The target was an NADPH:quinone reductase from Actinomycetes.

Target sequence: MRAVIQNSFGGPEVLRTVETERPTPLAAEVLVRVHASAVNPVDVAVRSGAFPLLGEPPFGVGWDISGVVEEAGPGARFAVGEEVYGMPFFPRAATGYADYVAVPSRQVARKPASLDHVHAAALPSPRSPRGRAWWTRPGSVRATAS

Starting binder: SPEGVEALREVARDIRAARPPPDEPVTVGMEFDSVDEMLELLKEAGRQFELMPHVNLEVVFIDRSALPHQ

All structures and binding effects here were computed, not measured, and may be mistaken.

## Mutant 1: V28F, V35H, K43F

Binder Val28 grazed target Trp134 and Trp135. In the binder's second helix, Val35 sat against target Arg2, Ala3, Ala98 and Asp99, and Lys43 against Pro12 and Leu15. The predicted consequence was weakened binding. No reliable pose emerged, so crowding by the new rings was only a possibility.

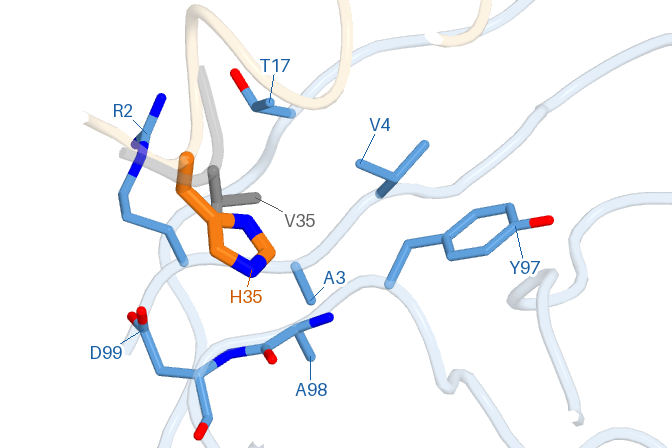
V35H, overlaid on the parent's pose near target Arg2, Ala98 and Asp99, with the old side chain gray, the new one orange and target residues blue. These views use one predicted model apiece and draw its polar contacts as dashes; the text goes by what most predictions agree on, which may be fewer bonds.

## Mutant 2: V11T, I15E

In the binder's first helix, Val11 met target Ala133, Trp134 and Trp135, and Ile15 also met Trp135. In this mutant, predicted recognition of the target was far poorer. The complex could not be modelled with confidence, but polar groups probably suited this hydrophobic patch badly.

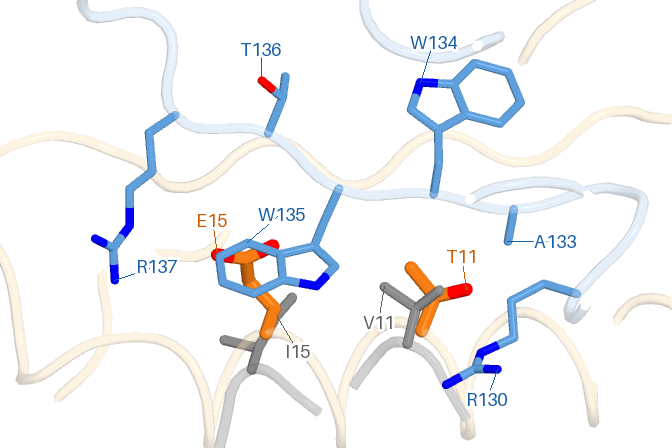
V11T and I15E, overlaid on the parent's pose near target Ala133, Trp134 and Trp135.

## Mutant 3: F61L, D63L

On the binder's second strand, Phe61 made a backbone hydrogen bond to target Ser37 and touched Val39, while Asp63 lay backbone to backbone with target His35. Relative to the parent sequence, predicted binding improved greatly, and both changes were kept.

The leucines preserved those contacts, but the pose shifted, bringing the second helix into additional contact with target Pro12, Val39 and Val44. Shedding a charge that was costly to bury may have helped.

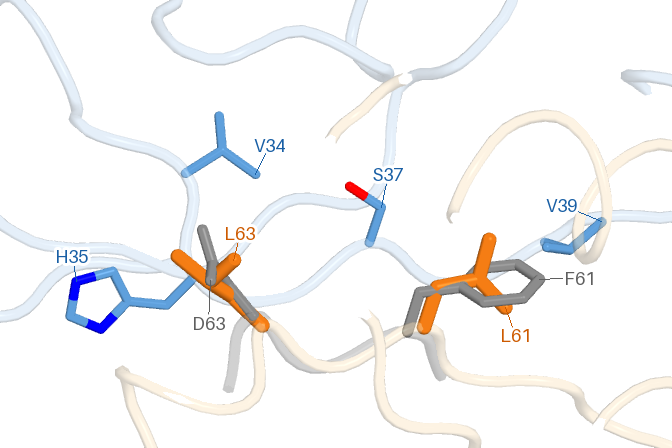
F61L and D63L beside target His35, Ser37 and Val39.

## Mutant 4: A7D, L61F

Binder Ala7 brushed target Ala133 and Ala143, and Leu61 adjoined Ser37 and Val39. This form was predicted to perform on a par with the parent sequence, which was retained. In a shifted pose, Asp7 only skimmed the target and Phe61 kept the leucine's contacts. Restoring phenylalanine at no net cost hinted that D63L had driven the earlier gain.

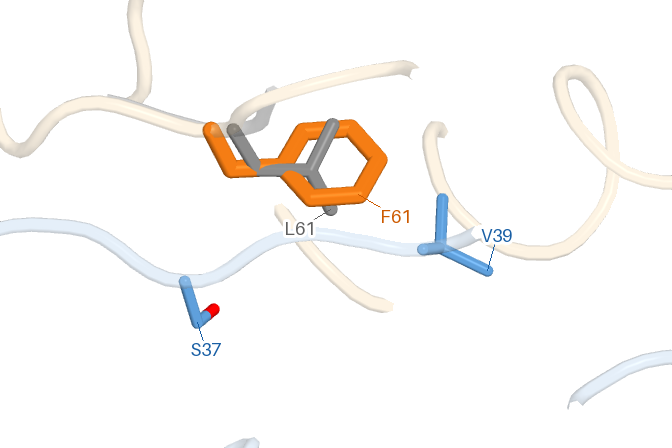
L61F beside target Ser37 and Val39.

## Mutant 5: M30V

Met30, on the binder's first strand, rested against target Ala143. The computed outcome, compared with the parent sequence, was a gain, and the change was kept.

Val30 met target Ala133 instead, and the pose moved so that binder Val11, Ile15 and Ala18 closed on target Trp135. Valine is compact and favors strands, so it probably let the first helix settle closer.

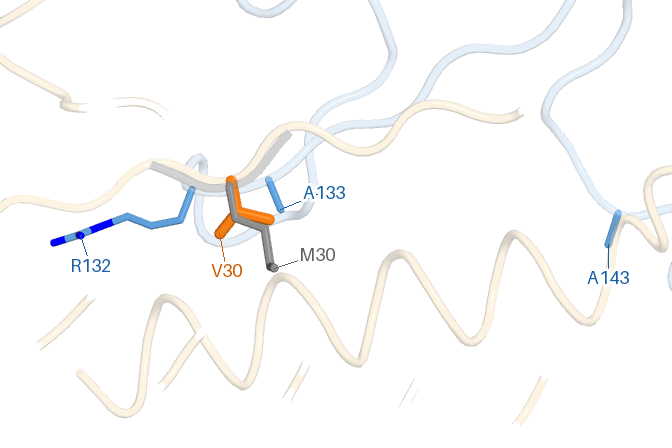
M30V among target Arg132, Ala133 and Ala143.

## Mutant 6: E3D, A7D, P20Y, L63I

Binder Glu3 lay loosely near target Arg130 and Arg132, Ala7 touched Arg132, Pro20 grazed Arg137, and Leu63 paired with His35. These changes were predicted to weaken binding.

Yet Asp7 formed a salt bridge to target Arg130, Asp3 touched the same arginine, Tyr20 reached Trp135 and Arg137, and Ile63 kept the pairing. Binder Ala18 did lose target Trp135, but the contacts offered no clear explanation.

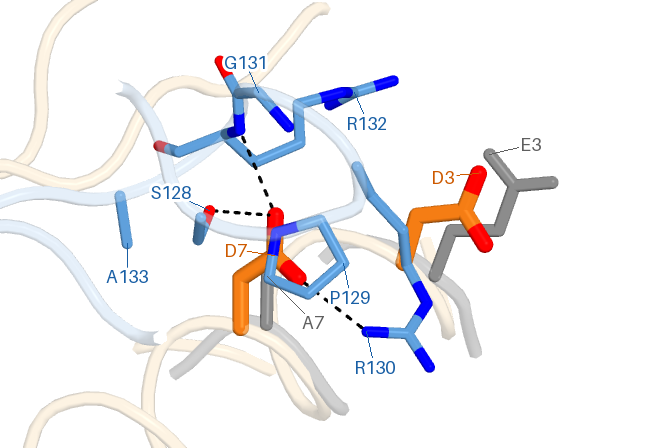
A7D and E3D near target Ser128, Arg130 and Arg132.

## Mutant 7: V35Y, L57W, L61Q

Binder Val35 nestled among target Arg2, Ala3, Ala98 and Asp99, Leu57 brushed Pro41, and Leu61 adjoined Ser37 and Val39. Modelled recognition of the target was much poorer, with no dependable pose. As with histidine earlier, a ring may have overfilled position 35, although the other changes could equally have been responsible.

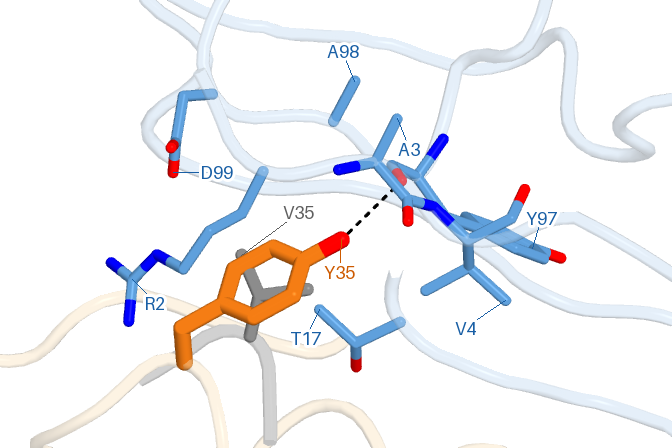
V35Y near target Arg2, Ala3, Ala98 and Asp99.

## Mutant 8: D14E, G29K, L63K

Binder Asp14 scarcely reached target Trp135, while Gly29 and Leu63 made backbone hydrogen bonds to Trp134 and His35, respectively. Relative to the parent sequence, predicted binding improved, and all three changes were carried forward.

The longer Glu14 hydrogen-bonded to target Trp135. Both lysines preserved the strand pairing, and Lys29 also lay against target Trp134, a contact unavailable to glycine. Extra reach plausibly helped at either site.

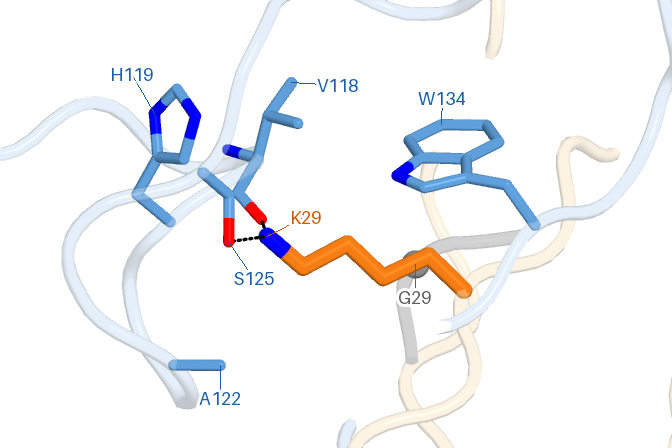
G29K near target Val118, His119 and Trp134.

## Mutant 9: V26S, R64D

Binder Val26 leaned on target Trp135, and binder Arg64 lay near the like-charged target Arg132. This form was predicted to perform far worse than the parent sequence.

Ser26 still touched the tryptophan, but Asp64 found no stable partner. The pose shifted, breaking the salt bridge from binder Glu24 to target Arg137. Serine probably covered the ring poorly and supported the strand less well than valine.

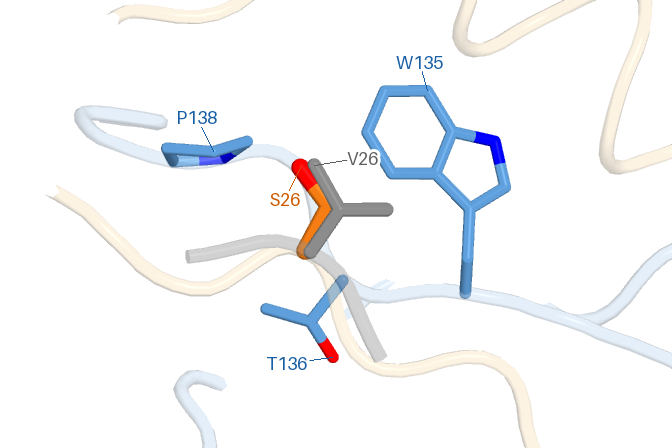
V26S beside target Trp135, Thr136 and Pro138.

## Mutant 10: E3H, E14D, E37D, E50R

Binder Glu3 and Glu37 formed salt bridges with target Arg132, Glu14 hydrogen-bonded to Trp135, and Glu50 touched Val44 and paired with target Arg47. The predicted outcome against the parent sequence was a loss.

His3 touched target Arg132 without a salt bridge, both shorter aspartates lost their bonds, and Arg50 faced a like charge. Acidic length and charge both seemed to matter, though their effects were not separated.

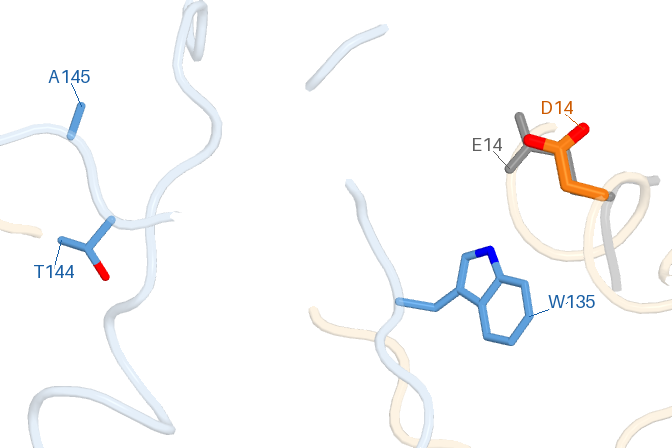
E14D near target Trp135, Thr144 and Ala145.

## Mutant 11: P2G, F32Y, L42V, F49M

Binder Pro2 and Phe49 had no lasting target contact in the parent sequence. Phe32 grazed target His35 and Arg132, and Leu42 met Leu15 and Tyr97. The modelled consequence was strengthened binding, and all four changes were kept.

Gly2 stayed free and Tyr32 peripheral, but Val42 added target Val39, and Met49 settled on Val39, Asn40 and Pro41. A smaller side chain and a more flexible one may together have seated the second helix better.

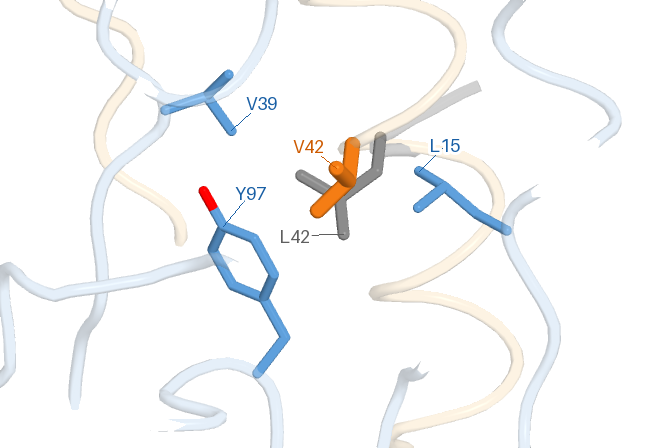
L42V among target Leu15, Val39 and Tyr97.

## Mutant 12: E14D, D33W, L39Y, M49Y

Binder Glu14 bonded to target Arg130 and Trp135, and Asp33 skimmed Arg132. Binder Leu39 lay against target Val4, Leu15, Arg16 and Thr17, and Met49 against Val39, Asn40 and Pro41. In this mutant, computed recognition was far poorer.

Both tyrosines kept their neighbors and added hydrogen bonds to the target backbone, while Trp33 remained marginal. Asp14 lost its bonds, and that loss or the added bulk may have outweighed the new interactions.

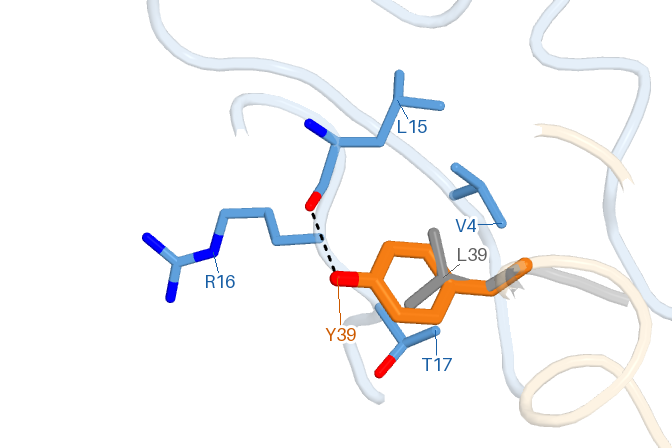
L39Y against target Val4, Leu15, Arg16 and Thr17.

## Mutant 13: A45G, L57E, K63Y

Binder Ala45 touched target Val39, Leu57 brushed Pro41, and Lys63 paired with His35. Relative to the parent sequence, predicted binding deteriorated sharply.

Gly45 hardly reached target Val39, Glu57 stayed peripheral and Tyr63 kept the pairing, while binder Glu24 lost target Arg137. Glycine may have loosened the helix, or replacing leucine with a charge may have disturbed the binder's fold.

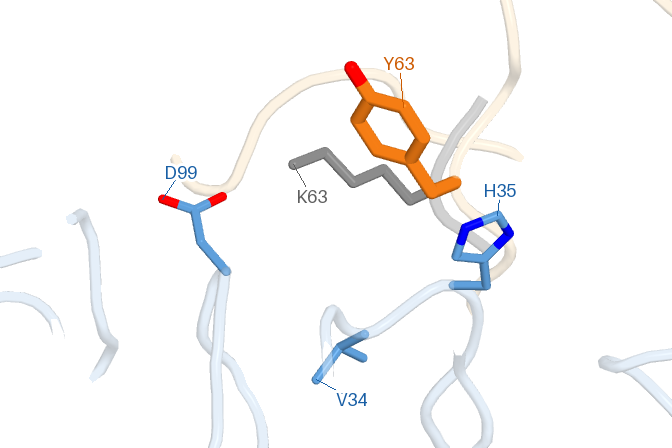
K63Y near target Val34, His35 and Asp99.

## Mutant 14: L39M

Binder Leu39 occupied the patch formed by target Val4, Leu15, Arg16 and Thr17. The methionine form was predicted to perform worse than the parent sequence. Its neighbors were unchanged, so contacts did not explain the loss. Leucine's compact, branched shape perhaps fitted better than either a flexible chain or the earlier tyrosine.

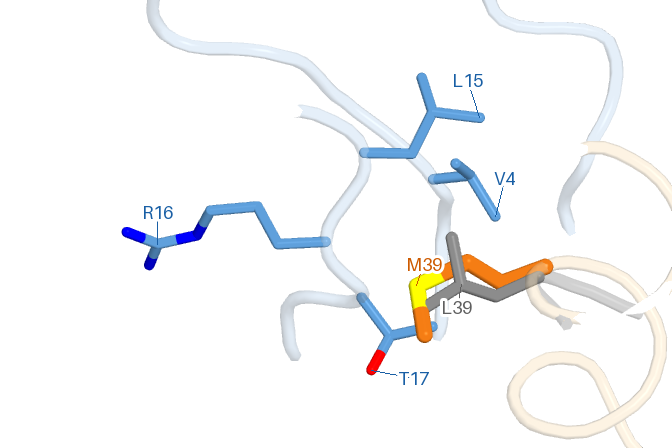
L39M against target Val4, Leu15, Arg16 and Thr17.

## Mutant 15: K43F

Binder Lys43 stretched across target Pro12 and Leu15. The modelled outcome, compared with the parent sequence, was a large loss.

Phe43 retained only target Pro12, which binder Arg47 no longer touched. A rigid ring apparently could not follow this surface as lysine did, which may also have contributed to the first mutant's result.

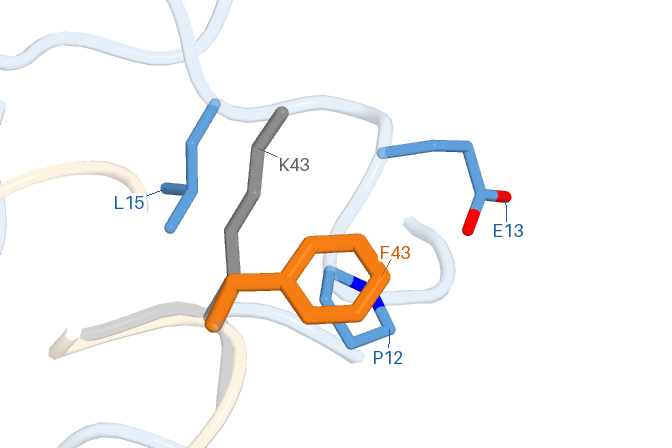
K43F near target Pro12, Glu13 and Leu15.

## Mutant 16: L8F, E14H, E31V, K43R

Binder Leu8 grazed target Ala133, Glu14 bonded to Arg130 and Trp135, Glu31 paired with Arg132 and touched Trp134, and Lys43 covered Pro12 and Leu15. The predicted consequence was weakened binding.

Phe8 and Val31 kept similar contacts, and Arg43 traded packing against target Leu15 for hydrogen bonds to the target backbone. His14 lost the glutamate's bonds, a plausible but unisolated cause.

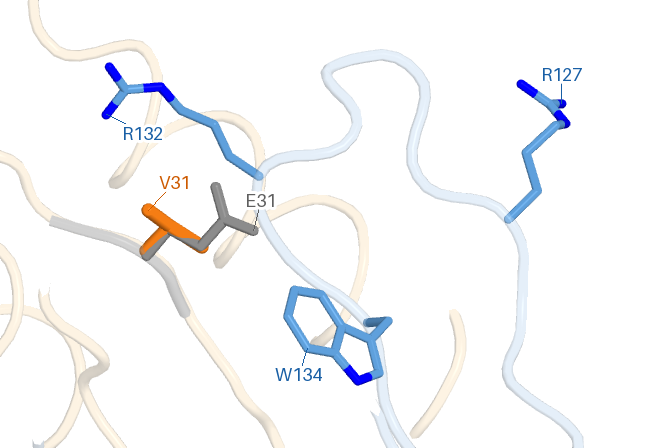
E31V near target Arg127, Arg132 and Trp134.

## What the predictions favored

Mutant 11 was the best design, with far better predicted binding than the start and a confidently modelled interface.

Final binder: SGEGVEALREVAREIRAARPPPDEPVTVKVEYDSVDEMLELVKEAGRQMELMPHVNLEVVLIKRSALPHQ

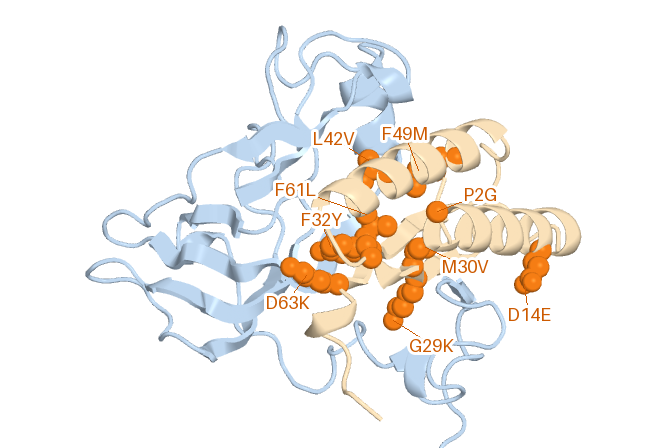
The final complex, with the target pale blue, the binder pale orange and side chains differing from the start as orange spheres.

The predictions favored two binder strands paired with the target backbone: positions 27, 29 and 31 with Thr136, Trp134 and Arg132, and positions 59, 61 and 63 with Val39, Ser37 and His35. This pairing survived varied side chains, but valine was preferred to methionine at position 30.

Target Trp135 was best served by nonpolar binder Val11, Ile15, Ala18 and Val26. Along the binder's second helix, the favored set was Val35, Leu39, Val42, Ala45 and Met49, with flexible Lys43 across target Pro12 and Leu15. Around these patches, binder Glu14, Glu24, Asp36, Glu37 and Glu50 met target Arg130, Arg137, Arg2, Arg132 and Arg47, respectively.

The clearest changes to avoid were L39M and K43F, each tested alone. Combined changes also argued against polar residues at binder positions 11, 15 and 26, rings at 35 and 39, and shortening or replacing those glutamates. Extra hydrogen bonds alone did not ensure better predicted binding.